Side-chain replacements in a minibinder against a bacterial COQ10 START domain protein

The target was the bacterial Coenzyme Q-binding protein COQ10 START domain-containing protein.

Target sequence: MSTKITSQDRGFLLESRVTVSRKREDVFDIFANAYNLEDMTPPALRFEILTPDPIIMRAGLILDYRLRLRGIPFRWQSEITVWEPPHRFVDEQRRGPFLWWIHEHSFADADEGGRTRVTDRVSYSVPGGAIVHTLFVARELRAIFNYRAKRLEALLRLNR

Starting binder sequence: DRYAKEFFAKIFMKYFTNDELYRWLLSGDDDEEISEEELEKRKKLAEEAKKLAKKYLKELANE

The predicted pose of the binder on its target:
């Protein structure tokens, strides 16, 4: 598993990869349940889905969240802009702490179909650019995506 | 745009007024010590971030 962040002409690119010992359809189904996304977020952020049930993942779906960072509450609204099960989906921030946030989730067979490579690619920018990113944001995002990878593995063991 | 600036300003002003959080801004991963050179870079970044946060708060108050 690896998480890399690089500077772009505008903003930053985060790429995180993990390979898990489950078939692609099973892994994708974890992400198709929005409450598993909640479960894969560090508890300190107090991630809470505000979108009312039932939540049906599809292109055009608007998801609203509440979080806390260091006691400061904030809202995050994203839209699922691409939904291509069991291969990939994209969510984009519509309102939240970033100037933009475009997150592609990709699921590819690794080896002969018994394993899945999960790739997160996030294009984003923050107020204050490199100053805010280096001082604060990059460290928080690495921690979030590292937690996410570990939690995905745990969720797959529980949902055999 | 305005929401992101407001969030940034609020969070960083909290970091600048809380000794524990300010020490976190100046530390390495997992609270590891950093070189004197890296510490000075982080202090400089923190001062620039403080200026930006104050600027954004002033802009928000005038709207």
């Amino acid at each position: 598993m690896s998480t890399k962040i690089t500077s772009q002409d505008r903003g930053f690119l985060l790429e995180s990869r993990v390979t898990v010992s489950r078939k692609r359809e099973d892994v994708f189904d974890i992400f198709a349940n929005a409450y598993n996304l909640e479960d894969m977020t560090p508890p300190a952020l107090r991630f809470e889905i505000l979108t009312p049930d039932p939540i049906i993942m599809r292109a055009g779906l608007i998801l609203d969240y509440r979080l806390r960072l260091r006691g400061i509450p904030f809202r995050w609204q994203s839209e699922i802009t691409v939904w291509e099960p069991p291969h990939r989906f994209v969510d984009e921030q519509r309102r939240g702490p970033f100037l933009w946030w475009i997150h592609e989730h990709s699921f590819a067979d690794a080896d002969e179909g018994g394993r899945t490579r999960v790739t997160d690619r996030v294009s984003y920018s923050v107020p204050g650019g490199a100053i805010v990113h280096t001082l604060f944001v990059a460290r928080e995002l690495r921690a979030i995506f590292n937690y996410r990878a570990k939690r995905l593995e745990a969720l797959l063991r529980l949902n055999r | 745009d305005r929401y992101a600036k407001e969030f940034f300003a609020k969070i960083f002003m909290k970091y600048f007024t809380n000794d524990e959080l300010y020490r976190w801004l100046l530390s390495g991963d997992d609270d590891e010590e950093i070189s004197e050179e890296e510490l000075e870079k982080r202090k400089k970044l923190a001062e620039e971030a403080k200026k930006l946060a104050k600027k954004y708060l002033k802009e928000l108050a005038n709207e």

All structures and effects on binding described here came from computation, and none from measurement.

The first candidate combined p.Ala4Tyr and p.Ile11Asp in the binder's first helix, and its predicted binding was much weaker than that of the starting design. Ala4 had rested against target Pro97 and Pro127, and Ile11 against target Leu69, Arg70 and Ile72. The candidate could not be placed reliably on the target. A bulky ring may have crowded the prolines, or a carboxylate may have been costly to bury beside nonpolar side chains. The starting design remained the incumbent, the best so far.

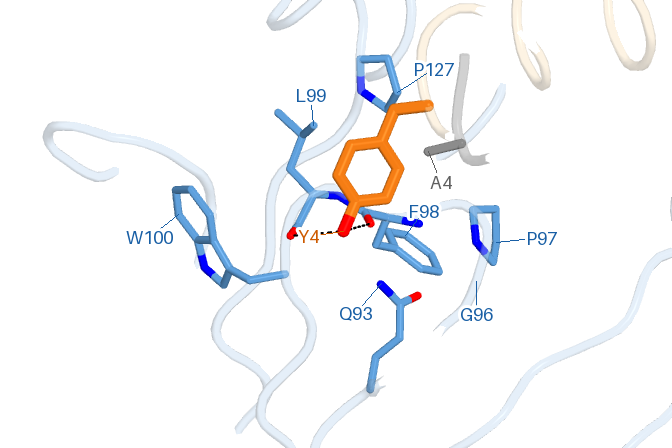
Binder p.Ala4Tyr near target Pro97 and Pro127, with the old side chain gray, the new one orange and target residues blue. Throughout, dashed lines are the polar contacts of just the one model drawn; the text counts only contacts that most of the models share.

The next candidate carried p.Tyr3Asp and p.Phe8Val, also in the first helix, and was predicted to boost binding. Tyr3 had hydrogen-bonded to the backbone of target Arg75 and lain against Arg95 and Gly96, whereas Asp3 formed a salt bridge with Arg95. Val8 reached target Pro127 and Val132 as the phenylalanine had, with less bulk. Target Ile72 also traded contact with binder Phe7 for binder Lys10. Either charge pairing or an easier fit could have helped, and both replacements passed into the new incumbent.

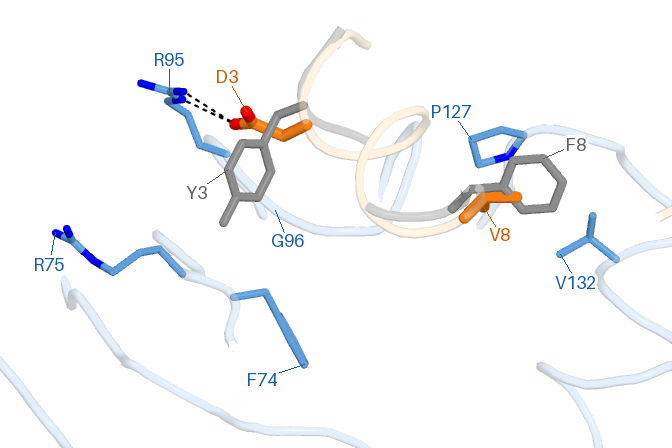
Binder p.Tyr3Asp and p.Phe8Val with target Arg75, Arg95, Pro127 and Val132.

With p.Lys14Ser in the first helix and p.Arg42Gln in the third, predicted affinity decreased sharply. Lys14 had hydrogen-bonded to the backbone of target Arg70 and leaned on Ile72, but the short serine hardly reached either. Gln42 removed a positive charge near target Arg139, which should be favorable in principle, yet it also gave up most of the packing there. Lost contact may have outweighed any relief of repulsion, although neither replacement was tried alone.

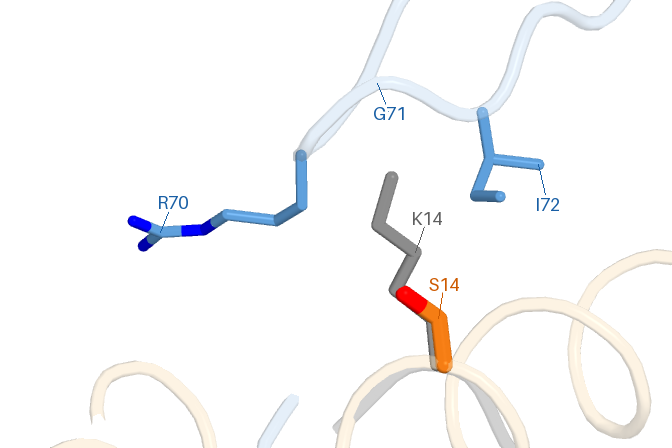
Binder p.Lys14Ser beside target Arg70, Gly71 and Ile72.

The first-helix pair p.Lys10Glu and p.Met13Glu was predicted to diminish binding. Lys10 had lain against target Ile72, which Glu10 only grazed, and position 13 had no lasting target contact in either form. A new salt bridge between binder Asp29 and target Arg142 did not compensate. Lysine's longer hydrocarbon stretch may have suited the isoleucine better, or the glutamates may have unsettled the binder itself.

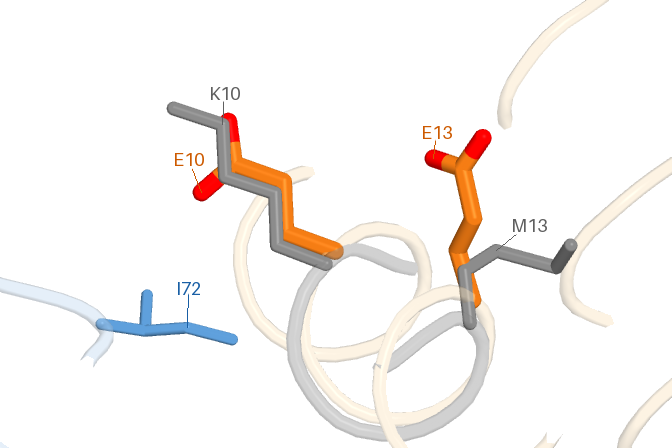
Binder p.Lys10Glu and p.Met13Glu with target Ile72.

Combining p.Leu21Phe in the second helix with p.Leu52Lys in the third was predicted to be very harmful. Leu21 had packed against target Arg70, while Leu52 had only brushed target Gly128 and Val132. No dependable model of the complex emerged, so the new contacts were unknown. Extra bulk at one site or a charge at the other might have disturbed how the binder's helices fitted together.

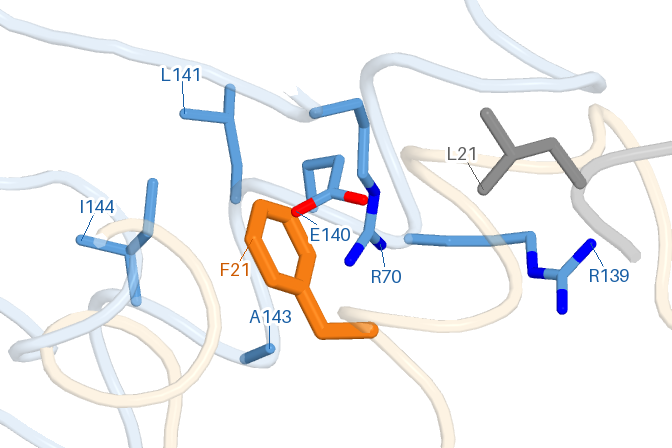
Binder p.Leu21Phe, overlaid on the earlier design's pose, near target Arg70, Arg139 and Glu140.

Another candidate joined p.Ala4Tyr to p.Leu21Gln, and predicted binding was far weaker. In the incumbent, Ala4 nestled among target Pro97, Phe98 and Pro127, close enough for a backbone hydrogen bond with Gly96, and Leu21 met target Arg70. The candidate had no credible bound arrangement. Both candidates containing Tyr4 shared this result, suggesting little room at that position, though each carried a second replacement.

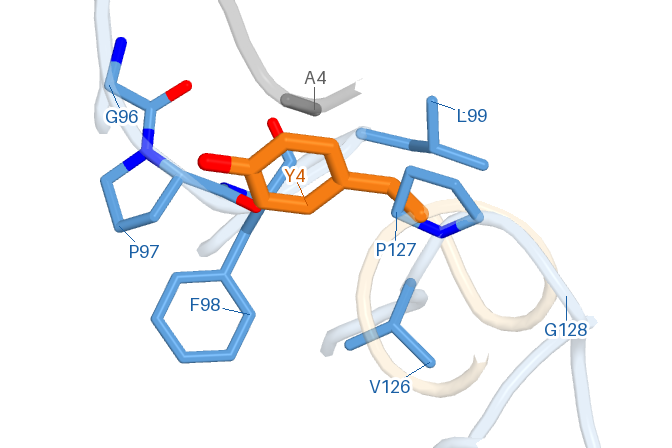
Binder p.Ala4Tyr, superimposed on the earlier design's pose, with target Gly96, Pro97, Phe98 and Pro127.

On its own, p.Leu45Ile in the third helix was predicted to weaken binding greatly. Leu45 had touched target Ile131, Thr134 and Leu135, and the isoleucine no longer reached Thr134. Farther away, binder Ala4 lost target Phe98 and binder Lys5 lost target Pro127. Leucine and isoleucine are nonpolar isomers, so shape was the likely cause: branching closer to the backbone may have shifted how the binder sat.

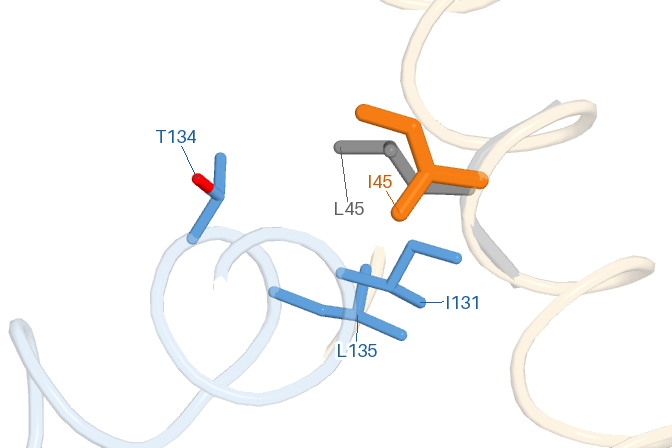
Binder p.Leu45Ile against target Ile131, Thr134 and Leu135.

The second-helix replacement p.Leu25Gly brought a large decrease in predicted affinity. Glycine kept the backbone hydrogen bond to target Arg139 but had no side chain to cover target Leu135. Binder Trp24 gained contacts with target Leu69, Arg70 and Glu140, while binder Lys5, Tyr15 and Leu21 lost packing. The missing nonpolar surface and glycine's poor helix-forming tendency were both plausible causes.

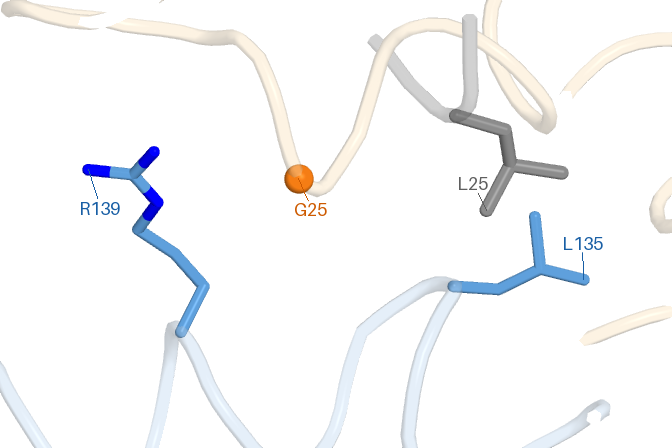
Binder p.Leu25Gly with target Leu135 and Arg139, the old binder overlaid on the new pose.

In the third helix, p.Tyr56Leu was predicted to be harmless, leaving binding about the same. Tyr56 had rested on target Pro127 and hydrogen-bonded to the backbone of Gly128, whereas Leu56 made no persistent contact. Meanwhile, binder Asp1 met target Leu99 and binder Asp29 paired with target Arg142. The tyrosine's contacts were apparently dispensable or offset by these gains. The incumbent kept Tyr56.

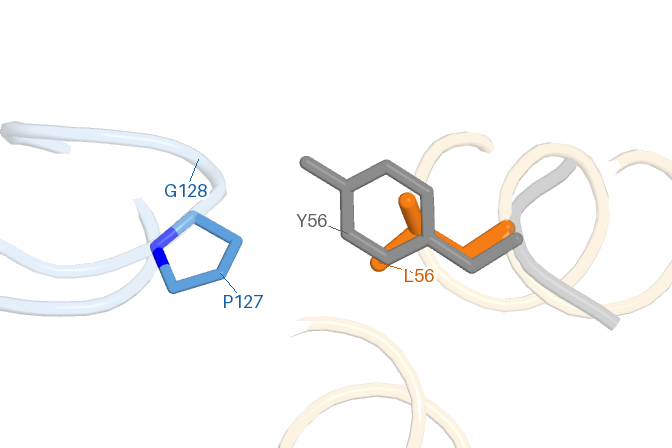
Binder p.Tyr56Leu near target Pro127 and Gly128.

A candidate with p.Leu21Gln in the second helix and p.Ser27Glu in the following loop had much weaker predicted binding. Gln21 exchanged packing against target Arg70 for a hydrogen bond to it, and Glu27 lost the backbone hydrogen bond that serine had made with target Arg139. Binder Ala4, Lys5 and Phe12 also lost packing. A new hydrogen bond competes with water and may not repay lost packing, but either replacement could have been responsible.

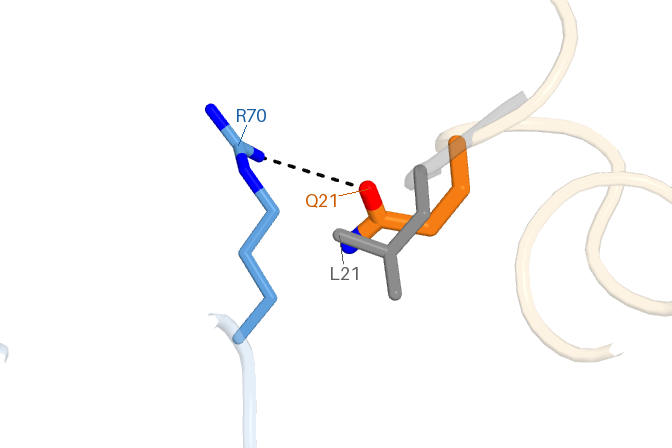
Binder p.Leu21Gln beside target Arg70.

The single replacement p.Asp3Gln was predicted to weaken binding. The neutral glutamine gave up the salt bridge with target Arg95, instead hydrogen-bonding to the backbone of target Arg75 and touching Gly96. Along the first helix, binder Ala4, Lys5 and Val8 lost some packing, although Phe7 regained target Ile72. Engaging Arg95 seemed to matter at this end of the interface.

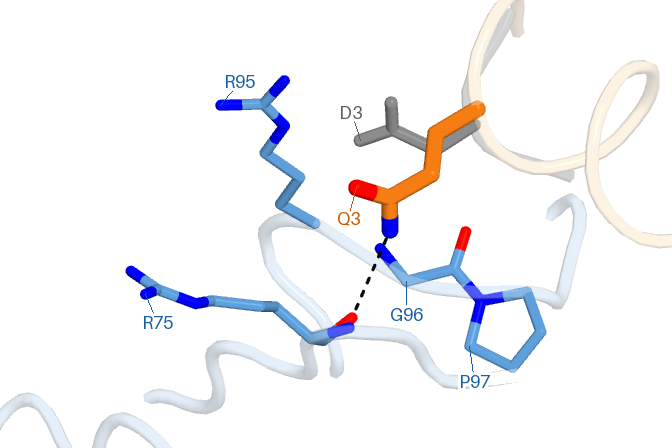
Binder p.Asp3Gln with target Arg75, Arg95 and Gly96.

Together, p.Asp3Glu and p.Tyr15Arg in the first helix were predicted to diminish binding severely. Asp3 had paired with target Arg95, while Tyr15 had hydrogen-bonded to target Arg70 and packed against it and Phe136. The candidate's position on the target was too uncertain to interpret. Glutamate preserved the negative charge, so a new positive charge beside Arg70 was the likelier problem, though this was not isolated.

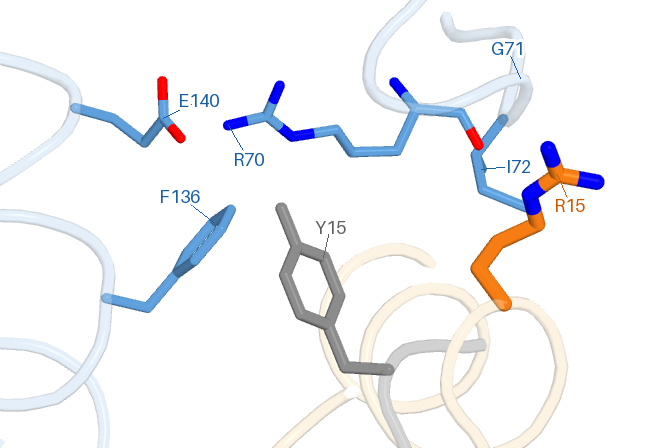
Binder p.Tyr15Arg, placed on the earlier design's pose, near target Arg70, Phe136 and Glu140.

With p.Phe12Leu in the first helix, predicted affinity increased. Phe12 had touched target Val132, Leu135 and Phe136, and leucine retained only Phe136. Binder Phe16 now reached target Leu135 as binder Leu45 left it, and binder Tyr15 switched its hydrogen bond from target Arg70 to Glu140. Binder Lys14 lost its bond to the Arg70 backbone. The smaller side chain may have let its neighbors settle more comfortably, even though it touched less of the target itself. This candidate became the incumbent.

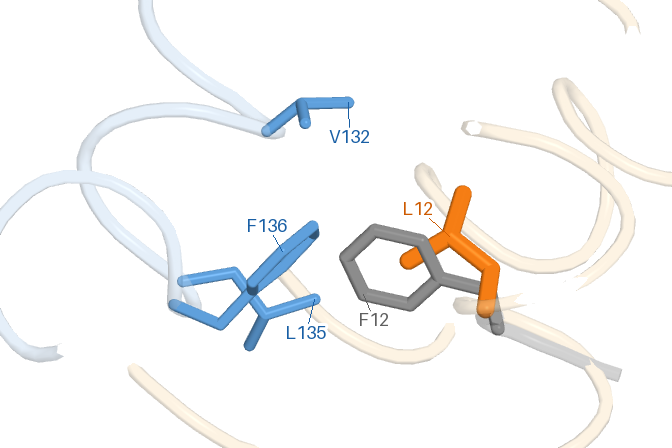
Binder p.Phe12Leu with target Val132, Leu135 and Phe136.

On that background, p.Lys14Phe was predicted to be harmful. Lysine had packed against target Ile72, and the ring touched both Ile72 and Arg70. However, binder Lys10 lost its contact with Ile72, and binder Ala4 lost its backbone hydrogen bond with target Gly96. The ring may have gained its contacts at the expense of the rest of the first helix.

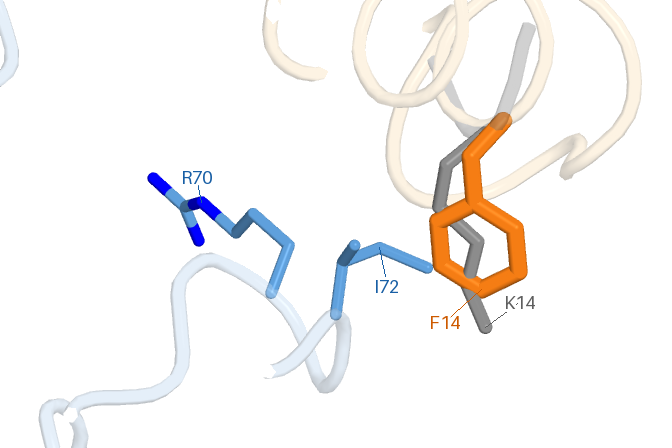
Binder p.Lys14Phe beside target Arg70 and Ile72.

The replacements p.Leu25Tyr in the second helix and p.Asp29Trp in the adjoining loop made predicted binding far weaker. Leu25 had covered target Leu135, and Asp29 had formed a salt bridge with target Arg139. No trustworthy binding geometry was found. Tryptophan could not supply that charge pairing, and either aromatic side chain may have been too large for its site.

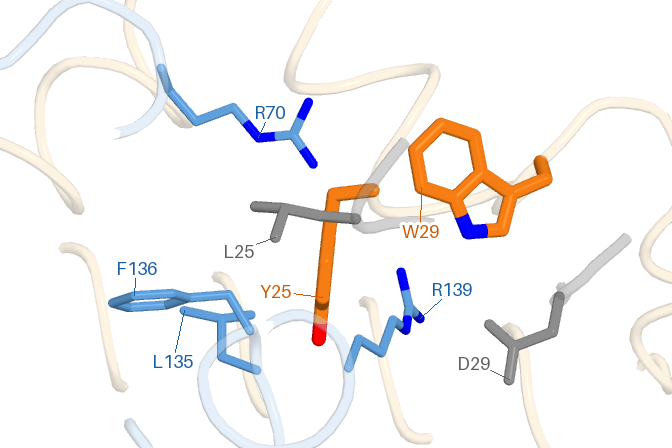
Binder p.Leu25Tyr and p.Asp29Trp with target Leu135, Phe136 and Arg139.

Restoring a starting residue with p.Asp3Tyr left predicted affinity essentially unchanged. In place of the salt bridge, tyrosine packed against target Arg95 and Gly96 and hydrogen-bonded to the backbone of Arg75, while binder Ala4 lost its bond to Gly96. Aspartate and tyrosine thus both engaged Arg95, which glutamine had not. The tie also hinted that p.Phe8Val drove the earlier joint gain, although position 12 had changed since. Asp3 stayed in the incumbent.

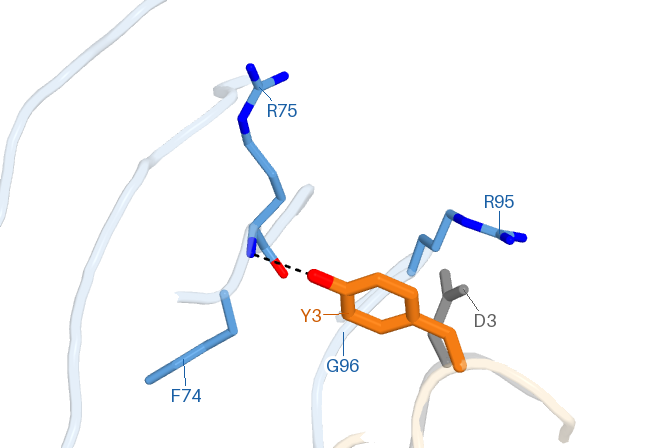
Binder p.Asp3Tyr near target Arg75, Arg95 and Gly96.

The first-helix replacement p.Ile11Phe was predicted to weaken binding substantially. Ile11 had fitted among target Leu69, Arg70, Ile72 and Phe136, and the ring kept all but Arg70. Binder Lys5, Lys10 and Tyr15 lost packing against target Pro127, Ile72 and Phe136, respectively. This largely nonpolar site probably had too little room for phenylalanine without displacing the helix.

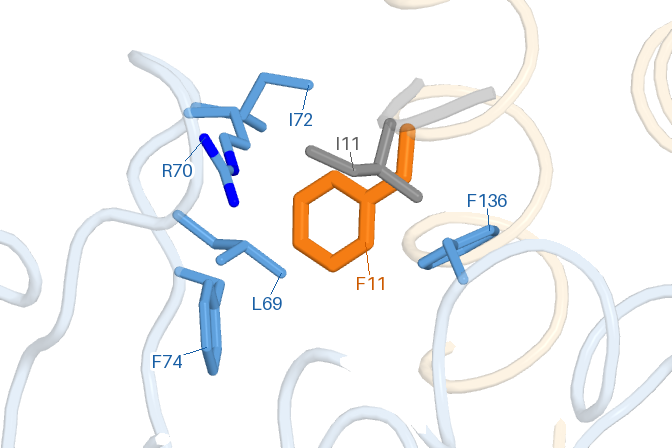
Binder p.Ile11Phe among target Leu69, Arg70, Ile72 and Phe136.

One helical turn away, p.Phe7Ile was predicted to be roughly neutral for binding. Both side chains touched target Phe74 and Pro97, with isoleucine exchanging target Leu69 for Gly96. Binder Tyr15 regained its hydrogen bond to target Arg70, while binder Val8, Lys10 and Ile11 lost some packing. The site appeared to accept a nonpolar side chain without a ring, but the incumbent kept Phe7.

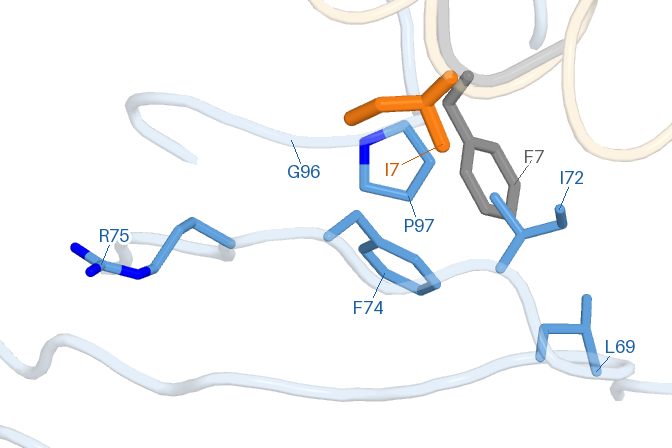
Binder p.Phe7Ile with target Leu69, Phe74, Gly96 and Pro97.

The best design overall carried p.Tyr3Asp, p.Phe8Val and p.Phe12Leu. Its interface was modelled with confidence, and its predicted binding was far stronger than that of the starting design.

Final binder sequence: DRDAKEFVAKILMKYFTNDELYRWLLSGDDDEEISEEELEKRKKLAEEAKKLAKKYLKELANE

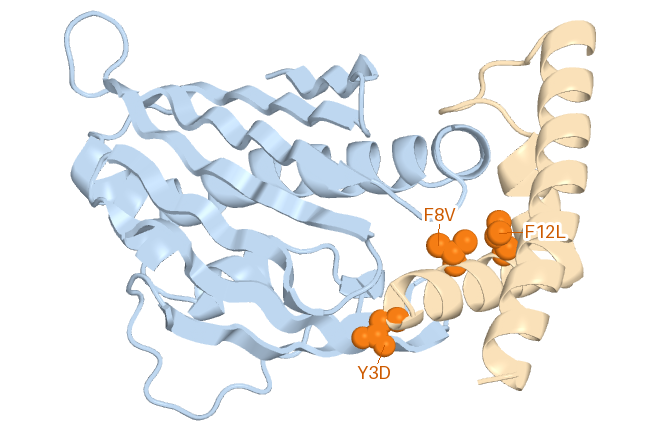
The whole final complex, with the target pale blue, the binder pale orange and side chains that differ from the start as orange spheres.

For this target, the predictions favored a first helix with compact nonpolar side chains: binder Ala4 against target Pro97 and Pro127, Val8 against Pro127 and Val132, Ile11 among Leu69, Ile72 and Phe136, and Leu12 against Phe136. Binder position 3 did best with aspartate or tyrosine engaging target Arg95, position 7 accepted phenylalanine or isoleucine, and position 56 tolerated leucine. Beyond the first helix, the predictions favored binder Leu25 against target Leu135 and binder Leu45 against target Ile131 and Thr134. Paired replacements gave less direct support for keeping binder Lys10 by target Ile72, binder Tyr15 and Leu21 by target Arg70, and binder Ser27 and Asp29 by target Arg139.

The clearest things to avoid in the binder were phenylalanine at 11, glycine at 25 and isoleucine at 45, followed by phenylalanine at 14 and glutamine at 3. Bulk at position 4 was suspect as well. Overall, the predictions favored side chains shaped to their sites over larger ones that simply touched more of the target.